Changing a minibinder against a type I restriction endonuclease

The target was a type I restriction endonuclease from Pseudomonadota.

Target sequence: MENSANKLKIHTEHVAKMGVFCTTEETTKQALIMPLLDILGFTPYDPRKVKAEYSADFPGVKANERVDYALFCHDVPVMFIEAKSFSEQIDNHCPQLSRYFNSTPEVTISAITNGVEWRFFTDLKQKNIMDSTPFLKIRMDSLTHSDITQLFRFRYDKFKPEALRTLAE

Starting binder sequence: SIEEAAEAARNDEEFQELLREFGYRFSDNAIPVYDDDDEIEELFLEIDNPNSPFGPGTYYLTVEEISELREELEEALRRR

Predicted complex (target, then binder):
Amino acid sequence: MENSANKLKIHTEHVAKMGVFCTTEETTKQALIMPLLDILGFTPYDPRKVKAEYSADFPGVKANERVDYALFCHDVPVMFIEAKSFSEQIDNHCPQLSRYFNSTPEVTISAITNGVEWRFFTDLKQKNIMDSTPFLKIRMDSLTHSDITQLFRFRYDKFKPEALRTLAE
Amino acid sequence: SIEEAAEAARNDEEFQELLREFGYRFSDNAIPVYDDDDEIEELFLEIDNPNSPFGPGTYYLTVEEISELREELEEALRRR
């Protein structure tokens, strides 16, 4: 059976086995990040849903600044993702991601990932200001049932930013 | 409801015996998917394969997929 739960189980095994071979940020994106987005219905081959190297001309955005992925639902941005290489330790302090989040009121969810660890942020402390601590941390090499239930809230056909923010509270 | 259908399938002794014939069993675990009202709109039941040569294997099946599996196993049993 090729349902989303079984696909996530397969992806967990894939990350556990193949992560060590991801020696660059680009390899991490290709092998670990894009496959997860596809499982969640944000297929990277549909540029209306996933925009790689997303840039915008907001006030306060630095020249040549961009986020690694912007996820879209029906032409509206819903999530920003910043990627690191597999071997990098994730740091919650990401000024680039915060500037994009804070400048884009439609986006209330952001993530930082190295392909195995995912940290999700919202604006619980102050609306439209990216929190300094994540509301959800998930390891893709060892998904629990609770993790899978939470990941299902991020599926393309289920993605409702206001509902996700409320659940984070 | 999905929950009632899932419980009925999990507690069906005839189906449990059918699953055992092929090396499977239901676990006590399930993965719920919730709608905006925190009601379950989809439920994945866990089925174990304890005879896997690499250790116990697990699968997640919706109620519809469980019905499809039952039909496949009943046909396979008739062919033995």

Every structure and outcome here came from computer prediction, and none was measured in an experiment.

The first step made two changes to the binder, E41N and Y60T. E41 formed a salt bridge with the target's K158. Y60 lay against the target's A5, K9 and H145, with a hydrogen bond to H145 and backbone hydrogen bonds to N3 and N6. In the prediction, the variant seemed to bind far less strongly than the running best, then the starting design. It could not be placed reliably on the target. Losing either the charge or the broad aromatic ring could have been responsible.

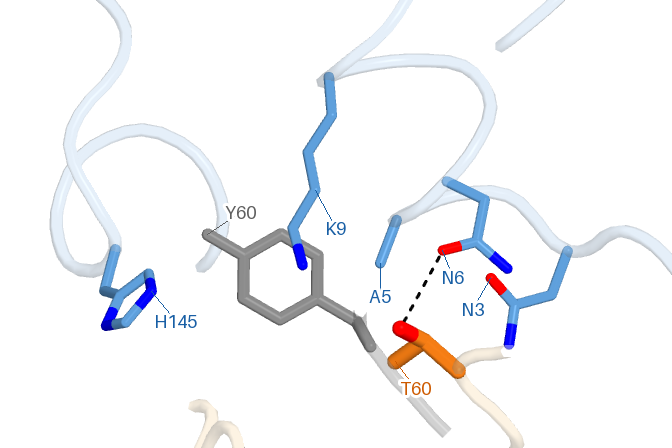
Y60T, with the old side chain in gray, the new one in orange, and the target's N3, A5, N6, K9 and H145 in blue. Throughout, dashed lines are the polar contacts of just the one model drawn; the discussion ignores those that don't recur across predictions.

The next step, I31Y, changed a strand residue that nestled against the target's H145 and I148. This variant was expected to show much weaker binding than the running best. No dependable bound structure emerged, but tyrosine may have been too large or too polar for a spot that suited a compact, oily side chain.

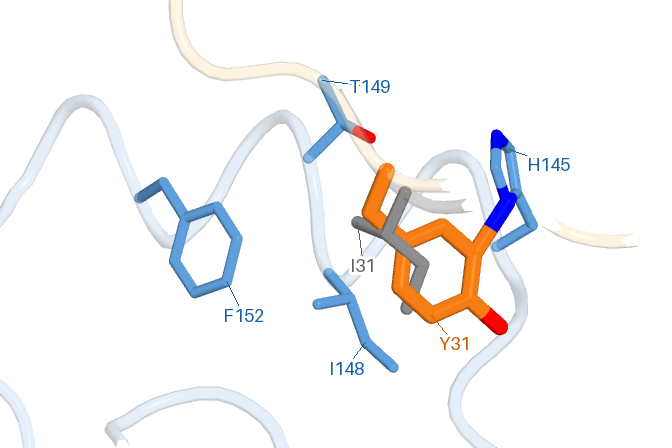
I31Y beside the target's H145, I148, T149 and F152.

T58D and E65Y came together. The binder's T58, on a strand, touched the target's K9, while E65, on a helix, touched the target's M1 and N3 and hydrogen bonded to N3. The variant showed reduced predicted binding. Its position on the target was uncertain, and the effects of the two changes could not be separated.

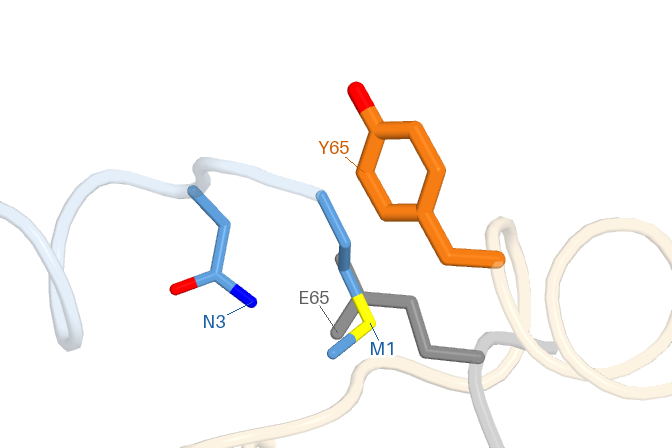
E65Y with the target's M1 and N3.

Another step paired I31Q with E65L, replacing the isoleucine beside the target's H145 and I148 and the glutamate beside its M1 and N3. As modelled, this variant appeared to bind much less strongly than the running best. Its contacts could not be trusted. One change put a polar group into a packing contact and the other removed a hydrogen bonding group, so either was a plausible cause.

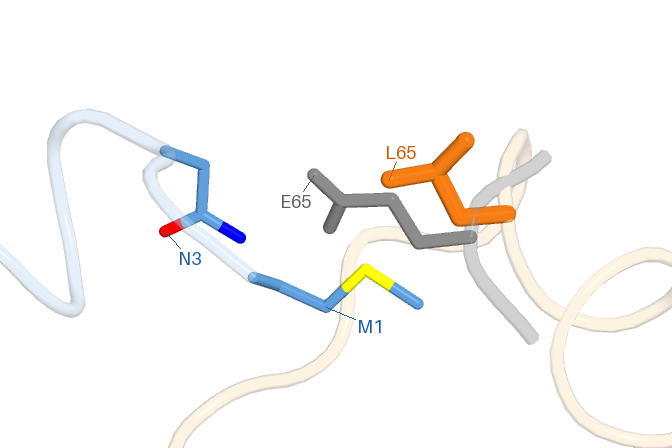
E65L, with the variant laid onto the earlier design's pose, near the target's M1 and N3.

P50L changed a binder loop residue that had no consistent contact with the target. Binding was expected to be on par with the running best. Leucine made no lasting contact either, which probably explained the tolerance. The change was not kept at this step.

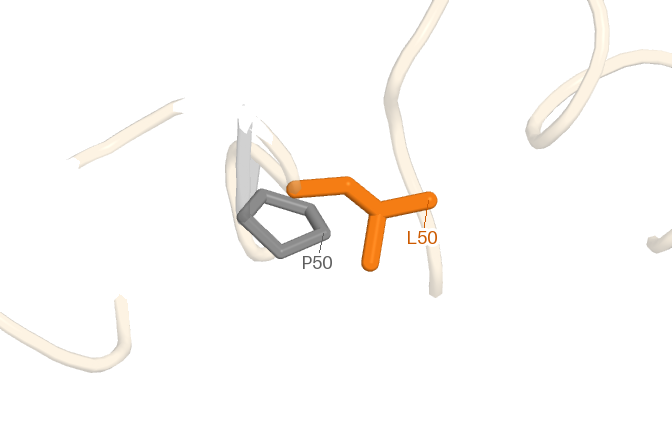
P50L, with no target residue close enough to be drawn.

E42K reversed the charge of a strand residue that formed a salt bridge with the target's R155. The variant showed reduced binding in the prediction. Its placement was unreliable, but a lysine facing an arginine would be likely to turn attraction into repulsion.

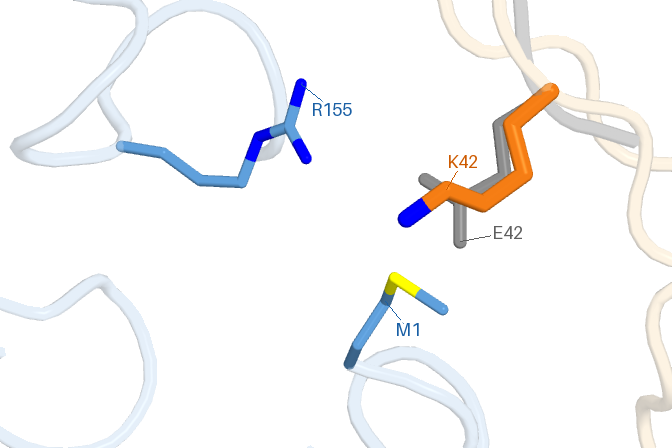
E42K with the target's M1 and R155.

D36N and E65W followed. The binder's D36, on a strand, made a salt bridge with the target's K160, and E65 hydrogen bonded to the target's N3. The modelled variant seemed to bind far more weakly than the running best. No clear arrangement of the complex came out. Both changes removed a negative charge and tryptophan also added bulk, so neither could be singled out.

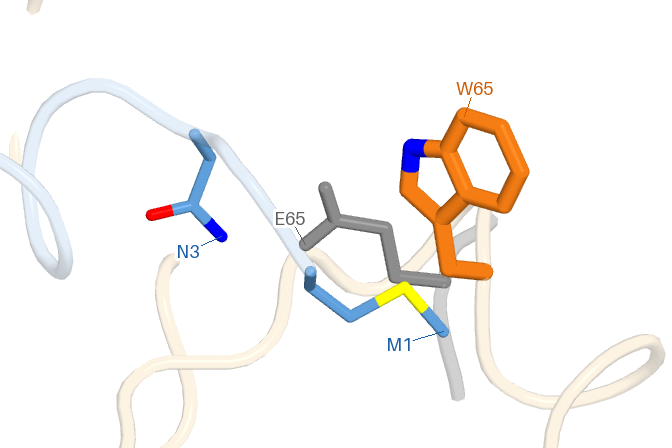
E65W, with the variant superimposed on the earlier design's pose, beside the target's M1 and N3.

E65F then changed only the helix glutamate that touched the target's M1 and N3. This variant was predicted to show much weaker binding than the running best. It had no trustworthy bound structure, but here the loss belonged to position 65 alone. Phenylalanine could not reproduce glutamate's hydrogen bond, and a similar mismatch may have contributed with tyrosine, leucine and tryptophan.

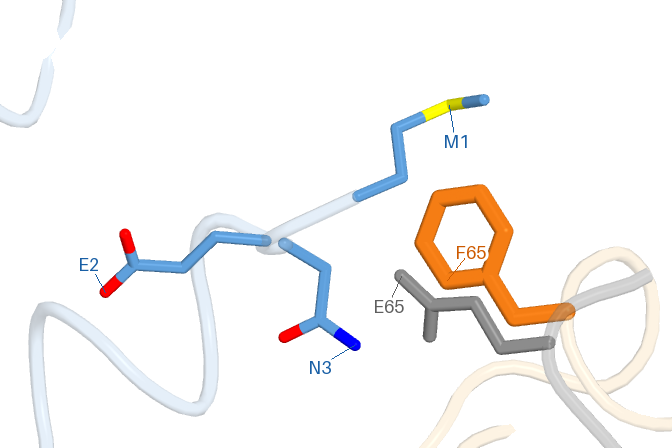
E65F near the target's M1, E2 and N3.

N29S shortened a strand residue that rested on the target's H145. The variant showed essentially unchanged predicted binding and was set aside. Serine only grazed the histidine, suggesting that the asparagine's contact had added little.

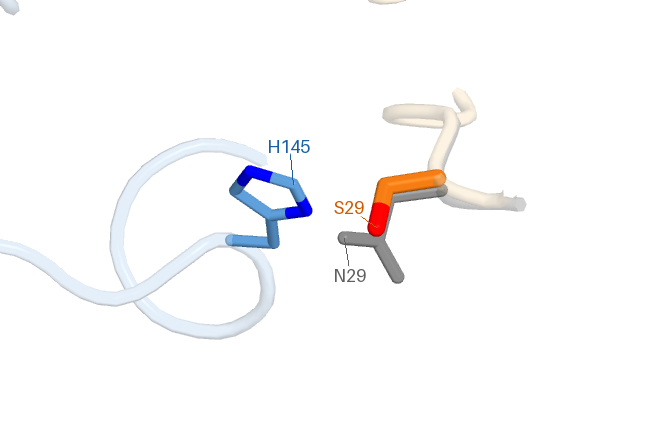
N29S beside the target's H145.

E68D trimmed a helix residue that just brushed the target's M1. In the model, the variant seemed to bind about as strongly as the running best. Aspartate had no persistent contact with the target, so that light touch was apparently dispensable. The starting design remained the running best.

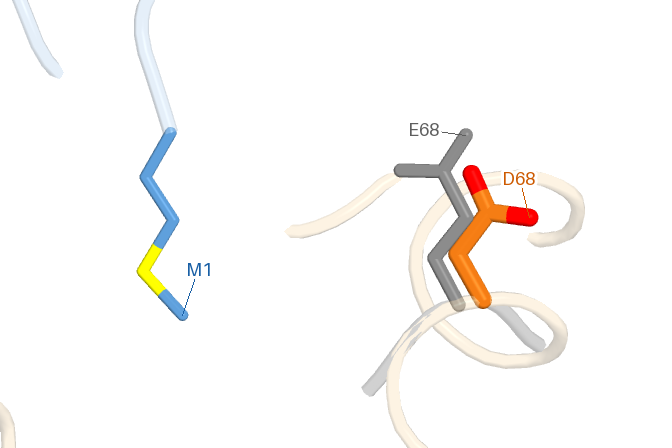
E68D with the target's M1.

Y60F and L61P changed neighbors on one binder strand. Y60 had contacts with the target's N3, A5, N6, K9 and H145, and L61 leaned on the target's M1. The variant was expected to bind more weakly than the running best. Its bound position was unresolved. Phenylalanine lacked the hydroxyl for bonding to the target's H145, while proline could have distorted the strand, and either might explain the result.

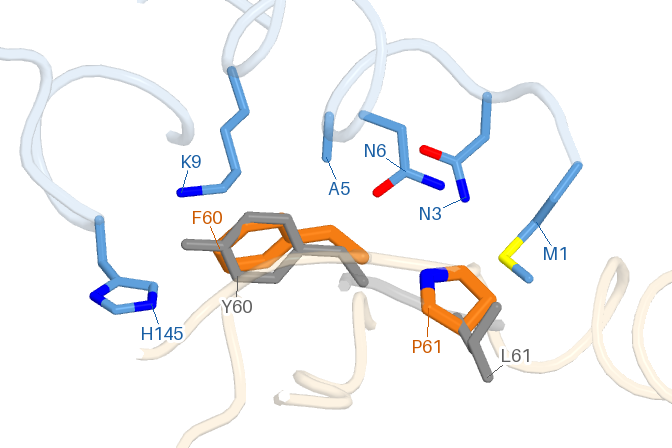
Y60F and L61P with the target's M1, N3, A5, N6, K9 and H145.

E42D kept the charge that paired with the target's R155 but shortened the side chain by one carbon. The variant showed reduced computed binding. Its contacts were too uncertain to read. Taken with E42K, the result suggested that this position needed glutamate's reach as well as its charge.

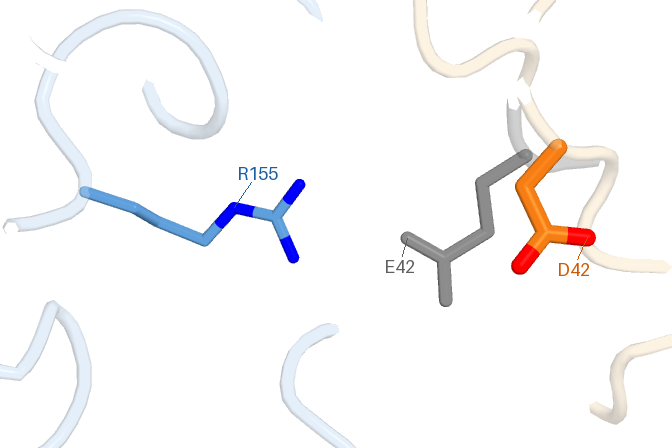
E42D beside the target's R155.

E41D made the same shortening one residue earlier, at the glutamate that lay against the target's K158 and formed a salt bridge with it. The prediction suggested that this variant bound far more strongly than the running best. Aspartate kept the salt bridge, though it no longer packed against the lysine. Elsewhere, the binder's V33 came to rest on that same lysine, its D38 gained a salt bridge with the target's R153, and its D36 lost the one with the target's K160. The shorter acid may have let the surfaces settle into a better fit while preserving the charge that E41N had removed. E41D was carried forward in the new running best.

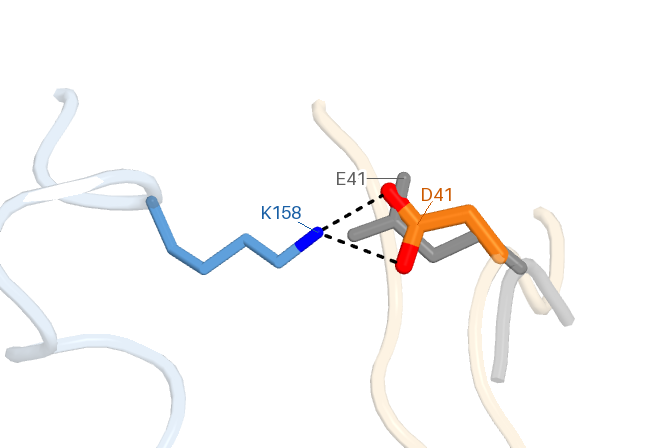
E41D with the target's K158.

On that background, P50L was combined with G57E. Neither the loop proline nor the strand glycine had a stable contact with the target. This variant was expected to show stronger binding than the running best. Neither new residue made a regular contact, though the binder's P32 now packed against the target's T149, and its E65 stopped packing against the target's N3 while keeping the hydrogen bond. These contacts did not clearly explain the gain. P50L had been neutral alone, but before E41D, so G57E could not safely take the credit. Both changes joined the running best.

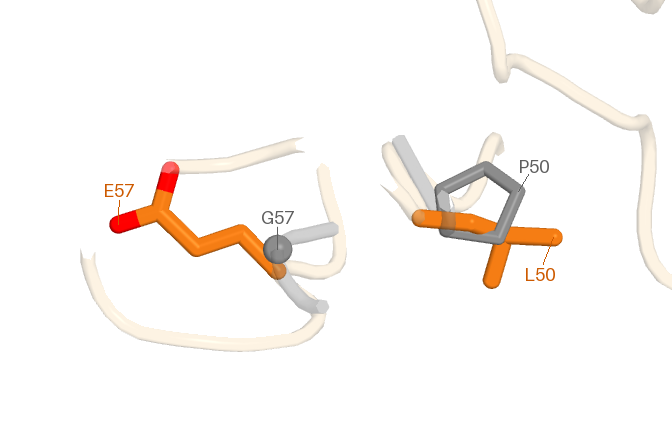
P50L and G57E, with no target residue near enough to be drawn.

P32Q replaced the strand proline that sat against the target's T149. The variant showed greatly reduced predicted binding. Glutamine scarcely reached the threonine, and three binder neighbors lost contacts: I31 with the target's F152, V33 with its K158, and Y34 with its T149. The binder's D36 regained its salt bridge with the target's K160, without making up the difference. Proline probably held this stretch in a shape that let its neighbors fit.

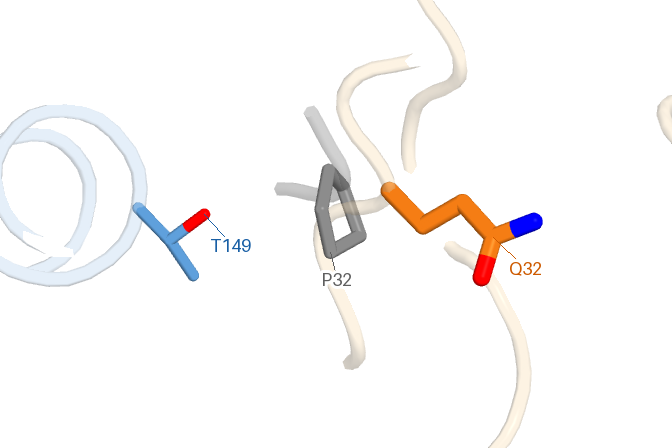
P32Q beside the target's T149.

E65R put a long, positive side chain in place of the glutamate that hydrogen bonded to the target's N3. As computed, the variant seemed to bind less strongly than the running best. Arginine found no steady partner on the target. Like the other replacements here, it probably could not stand in for glutamate as a hydrogen bond acceptor.

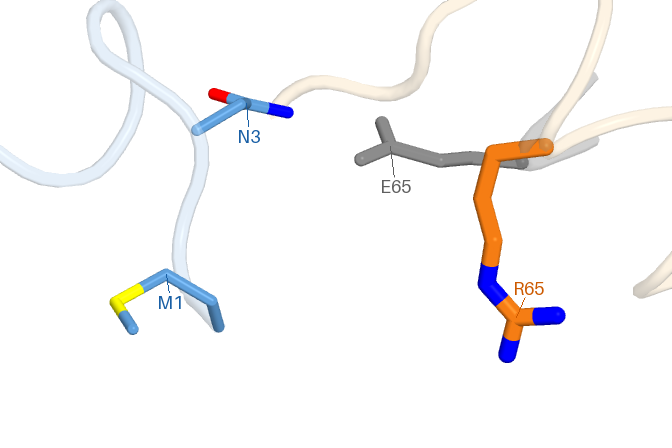
E65R with the target's M1 and N3.

The best design overall carried E41D, P50L and G57E. It was predicted to bind far more strongly than the starting design, and its interface was modelled with confidence.

Final binder sequence: SIEEAAEAARNDEEFQELLREFGYRFSDNAIPVYDDDDEIDELFLEIDNLNSPFGPETYYLTVEEISELREELEEALRRR

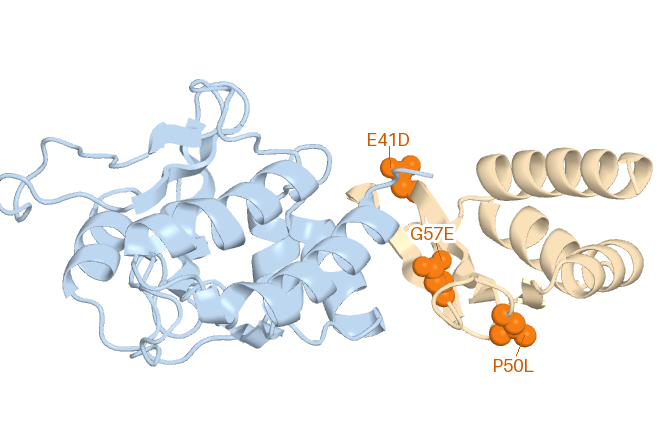
The whole final complex, with the target in pale blue, the binder in pale orange, and the side chains that differ from the start as orange spheres.

For this target, the predictions favored a largely hydrophobic patch on the binder's strands. The binder's I31, P32, V33 and Y34 together covered the target's H145, I148, T149 and F152, with compact isoleucine preferred at 31 and proline at 32. The aromatic F44 and Y60 both met the target's A5, and Y60 and E46 hydrogen bonded to its H145, although none of those three binder residues was changed alone.

Around that patch, the predictions favored acids of the right length: aspartate at 41 for the target's K158, glutamate at 42 for its R155, and glutamate at 65 for its N3. The binder's D38 also paired with the target's R153. Binder positions 29 and 68 tolerated shorter side chains, while L50 and E57 helped as a pair without steady target contacts. The predictions argued against tyrosine at 31, glutamine at 32, a shorter or positive side chain at 42, a bulky hydrophobic or positive one at 65 and, less certainly, disturbing the binder's Y60 and L61.